The site addressed here, on AGR378Cp from Eremothecium, mixes exposed hydrocarbon with charges of both signs. A binder must cover the nonpolar patches without stranding the polar groups beside them. The binder is a nanobody, numbered sequentially along its chain, and every edit refers to its residues. All structures and effects on binding come from calculation rather than experiment.

Target sequence: MAGSEVARRPVQIAEFKTAVRELSQQELAAARQALEARARQLARTSERLARHVQELEQQEGEGGNLALFRTSLRENEVVLGNCRERLEAVGLEEEFRGYAGATAADGRPQKQARAHN

Starting nanobody, the initial lead: QVQLQESGGGLVQAGGSLRLSCAASERLSDLNAVGWFRQGPGKEREFAAAINIFLEILYYADSVKGRFTISRDNDKNTVYLQMNSLKPDDTAVYYCAATLNRRTVRPYKPSNYEYWGQGTQVTVSS

This is the structural model for those sequences.
């Protein structure tokens, strides 16, 4: 239980990167689209929550509803950050595949199976 | 342990629609995948649709592509199966299943799943 927070974050992104390498080109594109859509929705939710927090701070000070909305905003920001980290990993895999495919001078893409670290 | 509860089944005329729900006892972000399987009269349980939550990828059996849509609501810990243009052949008990195994990328098989709901009956009349 103790120390699992720190170890869990690196393990999760490393596992995601490994799984992403197994995706077909179509699956990789679908994952990108889904993650982008989710990041946009999470960002809109964060903006709405931030406005509610700001309004409550101006009207009522420190109330129970204010604490609830502050907690919701922080949790949403964590999820959004994780989503963006996964998007970065997808982008790196896409770049790697483009690099690997560009190595043949005769116009044929060259397949790379095990160049990842 | 993950507990799953399906709802939303029923009787519908061909061409109609139903939405199934699968409520999970855990947060969806803690799962790797949620799948829908179905078992028609005298048939084996077969894959219908799944979401790999970890990878954010949707999968559909060919027989339901374009007619069924899987989606989720993270706040309610619920996965949905929207079923449109229903046919008599869609008549089945529909099961929700979940797995925590992050090595499962393409969750097409019942053996990929550790946790199962009780099923909900969908009957499509002509």
């Amino acid at each position: 239980m103790a120390g699992s927070e720190v170890a869990r974050r690196p393990v999760q992104i490393a596992e995601f990167k490994t799984a992403v390498r197994e995706l077909s080109q179509q699956e990789l594109a679908a994952a990108r689209q889904a993650l982008e859509a989710r990041a946009r929705q999470l960002a809109r939710t964060s903006e709405r929550l931030a406005r509610h927090v700001q309004e409550l701070e101006q009207q009522e000070g420190e109330g129970g509803n204010l604490a609830l909305f502050r907690t919701s905003l922080r949790e949403n920001e964590v999820v959004l950050g994780n989503c963006r980290e996964r998007l970065e990993a997808v982008g790196l895999e896409e770049e790697f595949r483009g690099y690997a495919g560009a190595t043949a001078a005769d116009g044929r893409p060259q397949k790379q199976a095990r160049a990842h670290n | 342990q993950v507990q799953l509860q399906e709802s939303g089944g029923g009787l519908v005329q061909a061409g109609g629609s139903l939405r199934l729900s699968c409520a999970a006892s855990e947060r969806l972000s803690d799962l790797n995948a949620v799948g829908w399987f179905r078992q028609g009269p005298g048939k084996e349980r077969e894959f219908a649709a799944a979401i790999n939550i970890f990878l954010e990828i949707l999968y559909y059996a060919d027989s339901v592509k374009g007619r069924f849509t899987i989606s989720r609501d993270n706040d309610k810990n619920t996965v949905y199966l929207q079923m449109n243009s229903l046919k008599p052949d869609d008549t089945a008990v529909y099961y929700c299943a979940a797995t925590l195994n992050r090595r499962t990328v393409r969750p097409y098989k019942p053996s990929n799943y550790e946790y199962w709901g009780q099923g909900t009956q969908v009957t499509v009349s002509s």

## Trial 1: Glu56 and Arg102

E56Y/R102L lowers predicted affinity. In the current lead, CDR2's Glu56 rests on target Leu35 and pairs with target Arg38, while CDR3's Arg102 pairs with target Glu15. Neutral replacements cannot form these salt bridges, but the variant has no reliable pose and either edit could be responsible.

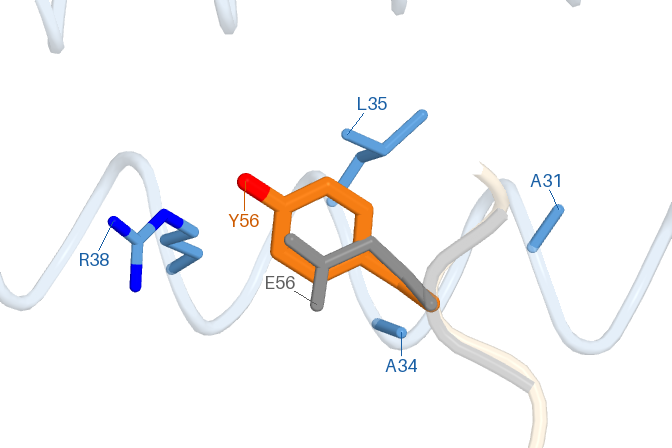
E56Y near target Ala34, Leu35 and Arg38, with the old side chain gray, the new one orange and target residues blue. Throughout, dashed lines are the polar contacts of just the one model drawn; a bond that most other predictions lack is treated as absent in the text.

## Trial 2: Phe54, Leu55, Arg102 and Val105

With F54K/L55P/R102K/V105I, predicted affinity falls and the binding mode becomes uncertain. Binder Phe54 and Leu55 share target Phe16, and Val105 only grazes target Leu23. Putting a charge and a backbone-constraining proline against an aromatic patch may be costly, although the edits cannot be separated.

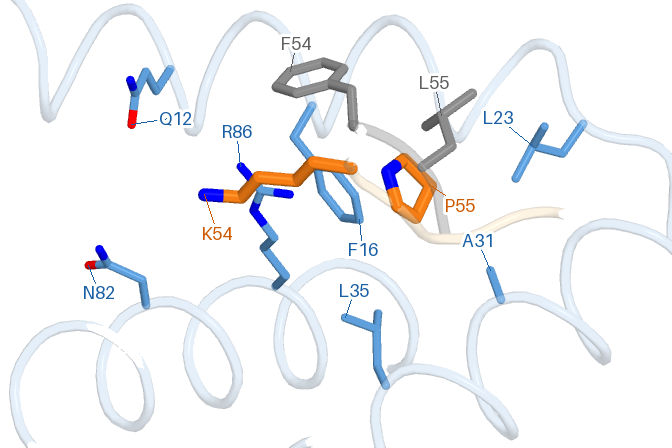
F54K/L55P laid onto the earlier design's pose, near target Phe16, Leu23 and Arg86.

## Trial 3: Ile57 and Tyr59

Predicted affinity falls for I57M/Y59H, which cannot be placed with confidence. In CDR2, Ile57 lies against target Leu23, Glu27 and Ala31, and Tyr59 hydrogen-bonds to that same glutamate. Flexible methionine may fit less snugly, or the shorter histidine may not reach.

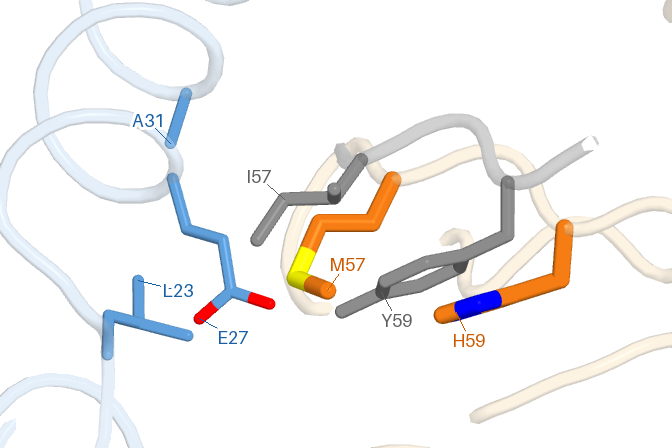
I57M/Y59H beside target Leu23, Glu27 and Ala31.

## Trial 4: Phe54, Ile57, Tyr59 and Arg102

F54L/I57V/Y59H/R102N brings a fall in predicted affinity. Each edit shrinks a contacting side chain, and asparagine cannot keep Arg102's salt bridge to target Glu15. Lost reach is a plausible cause, but no dependable structure emerges to confirm it.

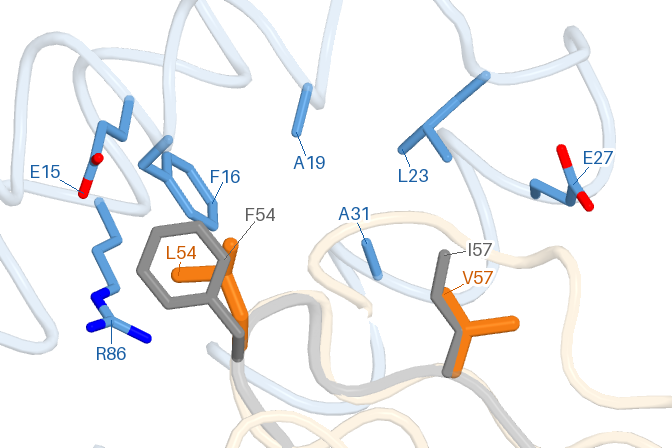
F54L/I57V laid onto the earlier design's pose, near target Glu15, Phe16, Leu23 and Ala31.

## Trial 5: Ser29

S29N raises predicted affinity and becomes the current lead. Ser29, in CDR1, has no persistent contact, whereas asparagine hydrogen-bonds to the backbone of target Glu5. Its neighbours engage too: binder Arg27 bonds to the backbone of target Val6, and binder Asp30 meets target Ala7 and the backbone of Arg8. The longer amide appears to help fasten the target's N-terminal segment along CDR1.

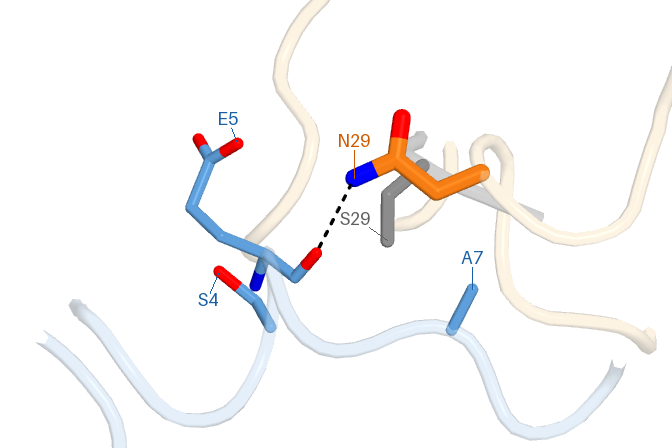
S29N beside target Ser4, Glu5 and Ala7.

## Trial 6: Arg27 and Leu31

Under R27G/L31F, predicted affinity falls, leaving no trustworthy pose. Binder Arg27, although close to the like charge of target Arg8, bonds to the backbone of target Gly3 and Val6. Glycine has no side chain to offer there. Leu31 has no regular target contact, so a bulkier ring might instead disturb CDR1 itself.

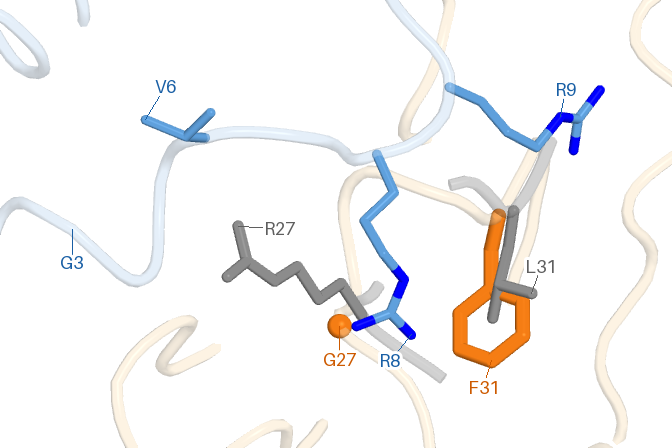
R27G/L31F with target Gly3, Val6, Arg8 and Arg9.

## Trial 7: Asp30

D30V lowers predicted affinity. In CDR1, Asp30 lies along target Ala7, Arg8 and Arg9 and hydrogen-bonds to the backbone of both arginines. Valine retains only contact with target Arg8 and its own main-chain bond to Arg9. Binder Arg27, Asn29 and Asn74 also lose bonds to target Val6 or Glu5, suggesting that the carboxylate holds the whole segment in register.

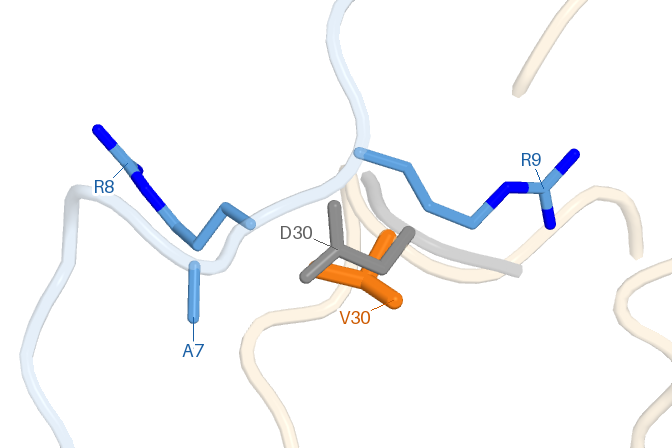
D30V against target Ala7, Arg8 and Arg9.

## Trial 8: Arg102

Predicted affinity falls steeply with R102K, and the pose is unresolved. Binder Arg102 lies against target Arg9 despite their like charges, bonds to the backbone of target Pro10 and pairs with Glu15. Since lysine preserves the charge, the site probably needs the flat guanidinium group, which can donate hydrogen bonds in several directions.

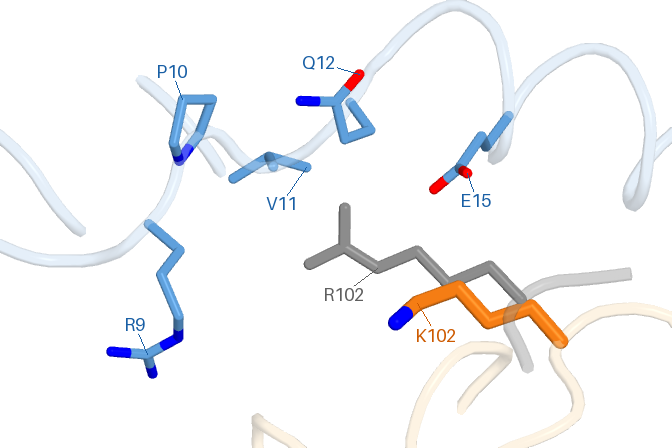
R102K among target Arg9, Pro10, Val11 and Glu15.

## Trial 9: Leu31 and Leu55

L31A/L55V produces a large fall in predicted affinity, without a credible complex. Binder Leu55 covers target Phe16 and Ala19, which the shorter valine may fail to reach. Alanine at position 31 could also weaken CDR1's internal support.

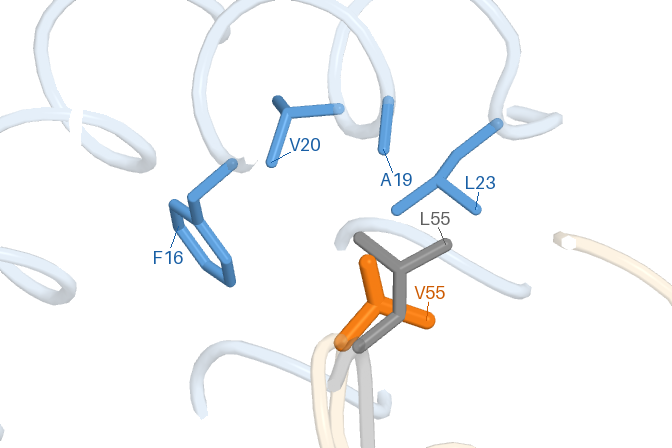
L55V facing target Phe16, Ala19, Val20 and Leu23.

## Trial 10: Leu55

For L55F, predicted affinity falls sharply and no settled pose is found. Phenylalanine is nonpolar like leucine, but its rigid ring may not fit against target Phe16 and Ala19. Shape seems to matter here beyond hydrophobicity.

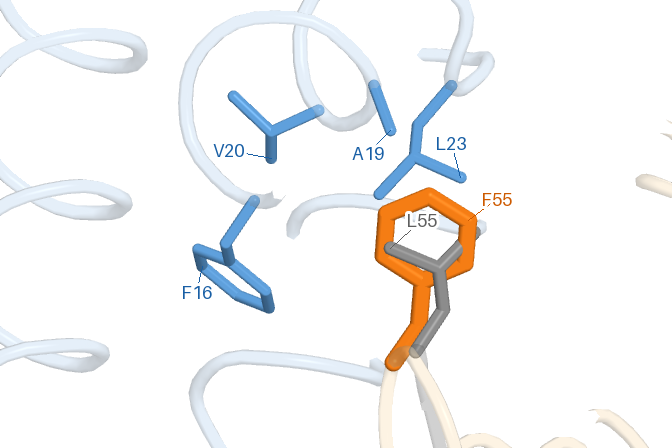
L55F facing target Phe16, Ala19, Val20 and Leu23.

## Trial 11: Asp30, Phe54, Leu55 and Tyr59

The combination D30E/F54Y/L55Y/Y59F lowers predicted affinity. It lengthens the acid bonded to the target's N-terminal backbone, adds hydroxyls near target Phe16 and removes the hydroxyl that meets target Glu27. Any of these could contribute, and the placement is too doubtful to distinguish them.

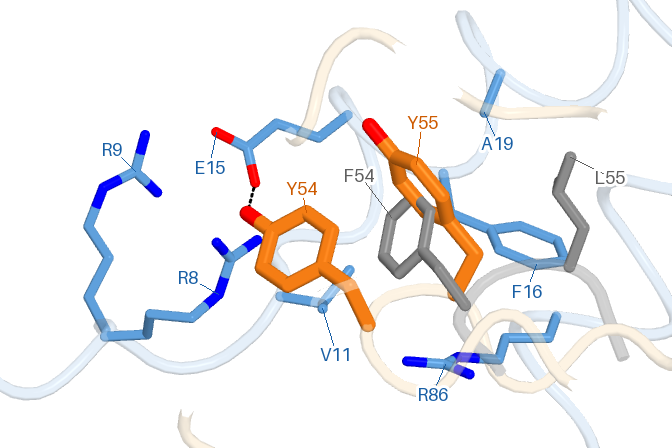
F54Y/L55Y near target Glu15, Phe16, Ala19 and Arg86.

## Trial 12: Phe54 and Glu56

With F54M/E56L, predicted affinity rises substantially, and this variant becomes the current lead. Binder Phe54 lies on target Glu15 and Phe16; methionine lies on Val11 and Phe16, retaining the main-chain bond to target Arg86. Binder Leu56 gives up glutamate's salt bridge to target Arg38 and covers Ala34 as well as Leu35.

The pose shifts, bringing binder Leu55 onto target Leu23, while CDR1 loses contacts with target Glu5, Val6 and Ala7. Better nonpolar packing apparently outweighs these losses, though neither edit can be credited alone.

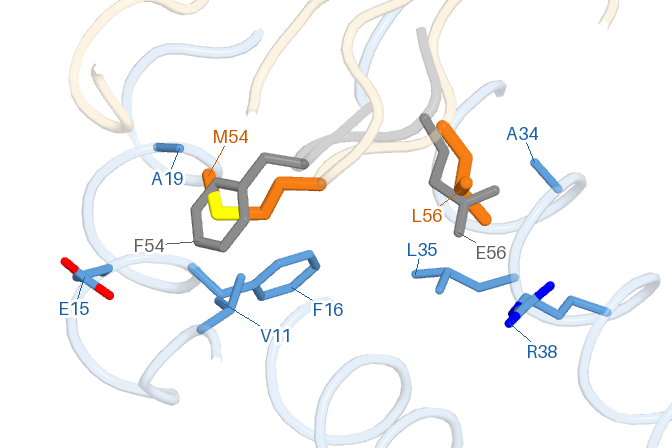
F54M/E56L with target Val11, Phe16, Ala34, Leu35 and Arg38.

## Trial 13: Tyr108

Y108R leaves predicted affinity essentially unchanged and is not retained. Neither side chain at this CDR3 position keeps contact with the target, which probably explains the indifference.

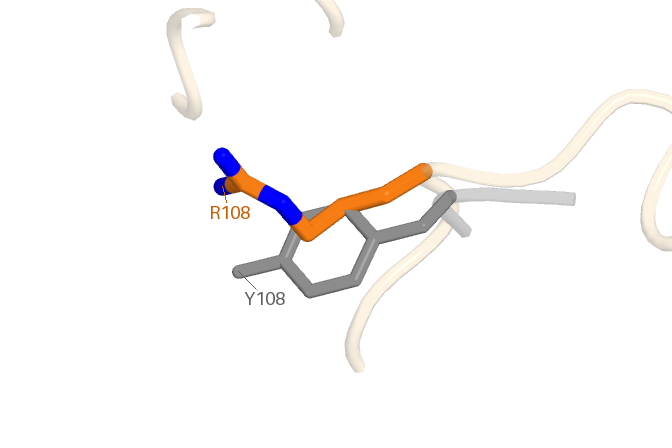
Y108R, with no target residue close enough to be drawn.

## Trial 14: Leu56 and Arg102

L56E/R102G makes predicted affinity fall heavily, with no convincing pose. Glutamate replaces the leucine covering target Ala34 and Leu35. Glycine removes the side chain that reaches target Arg9, Pro10, Val11 and Glu15. Since even lysine is costly at position 102, that loss probably contributes.

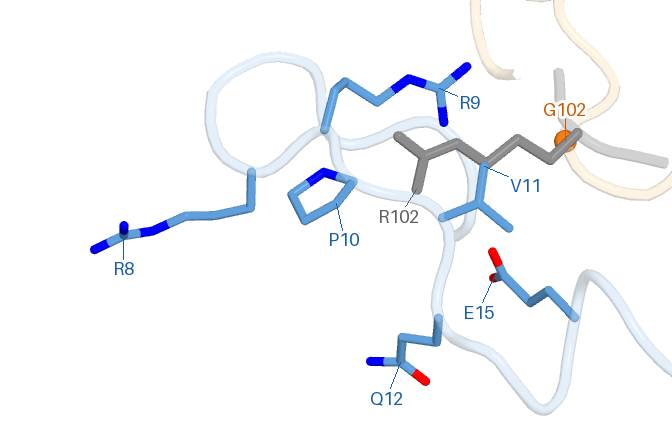
R102G near target Arg9, Pro10, Val11 and Glu15.

## Trial 15: Asn32, Asn101, Asn112 and Glu114

Predicted affinity rises with N32A/N101D/N112Q/E114D, which is carried forward. None of these CDR1 and CDR3 positions contacts the target consistently, before or after. Elsewhere, binder Arg27 bonds to the backbone of target Gly3 and Val6, and binder Asn29 regains that of Glu5, while binder Val105 leaves target Glu22. An indirect effect on loop shape is possible, but the contacts do not reveal which edit acts.

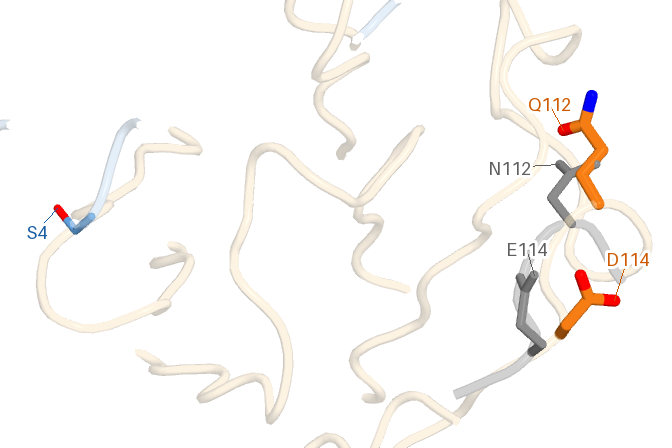
N112Q/E114D, shown with target Ser4.

## What the target asks of a binder

The best design carries S29N/N32A/F54M/E56L/N101D/N112Q/E114D. Its predicted affinity is far above that of the start, and its interface is modelled with confidence.

Final sequence: QVQLQESGGGLVQAGGSLRLSCAASERLNDLAAVGWFRQGPGKEREFAAAINIMLLILYYADSVKGRFTISRDNDKNTVYLQMNSLKPDDTAVYYCAATLDRRTVRPYKPSQYDYWGQGTQVTVSS

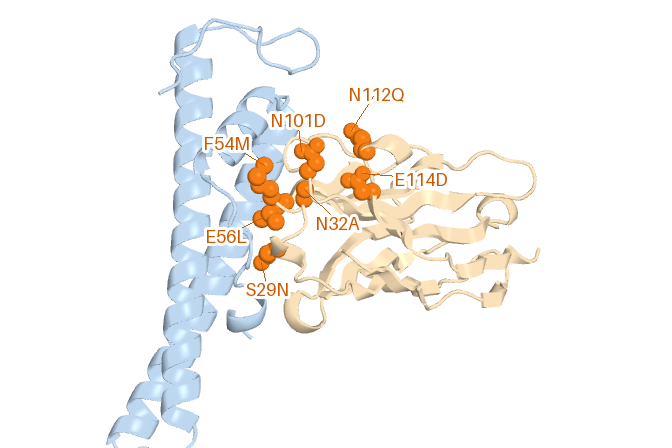
The final complex, with the target pale blue, the binder pale orange and side chains that differ from the start as orange spheres.

The predictions favor a nonpolar CDR2 flanked by precise polar contacts. Binder Met54, Leu55, Leu56 and Ile57 supply aliphatic cover for the target surface from Val11 and Phe16 to Leu23 and Leu35. At its edge, binder Tyr59 offers a hydroxyl and Arg106 a positive charge to target Glu27. The target's N-terminal backbone calls for hydrogen-bonding side chains, provided by binder Arg27, Asn29 and Asp30, while binder Arg102 links that segment to target Glu15.

The clearest things to avoid, on these predictions, are valine at position 30, phenylalanine at 55 and any replacement of Arg102, even lysine. A salt bridge to target Arg38 appears dispensable when Met54 and Leu56 are present together.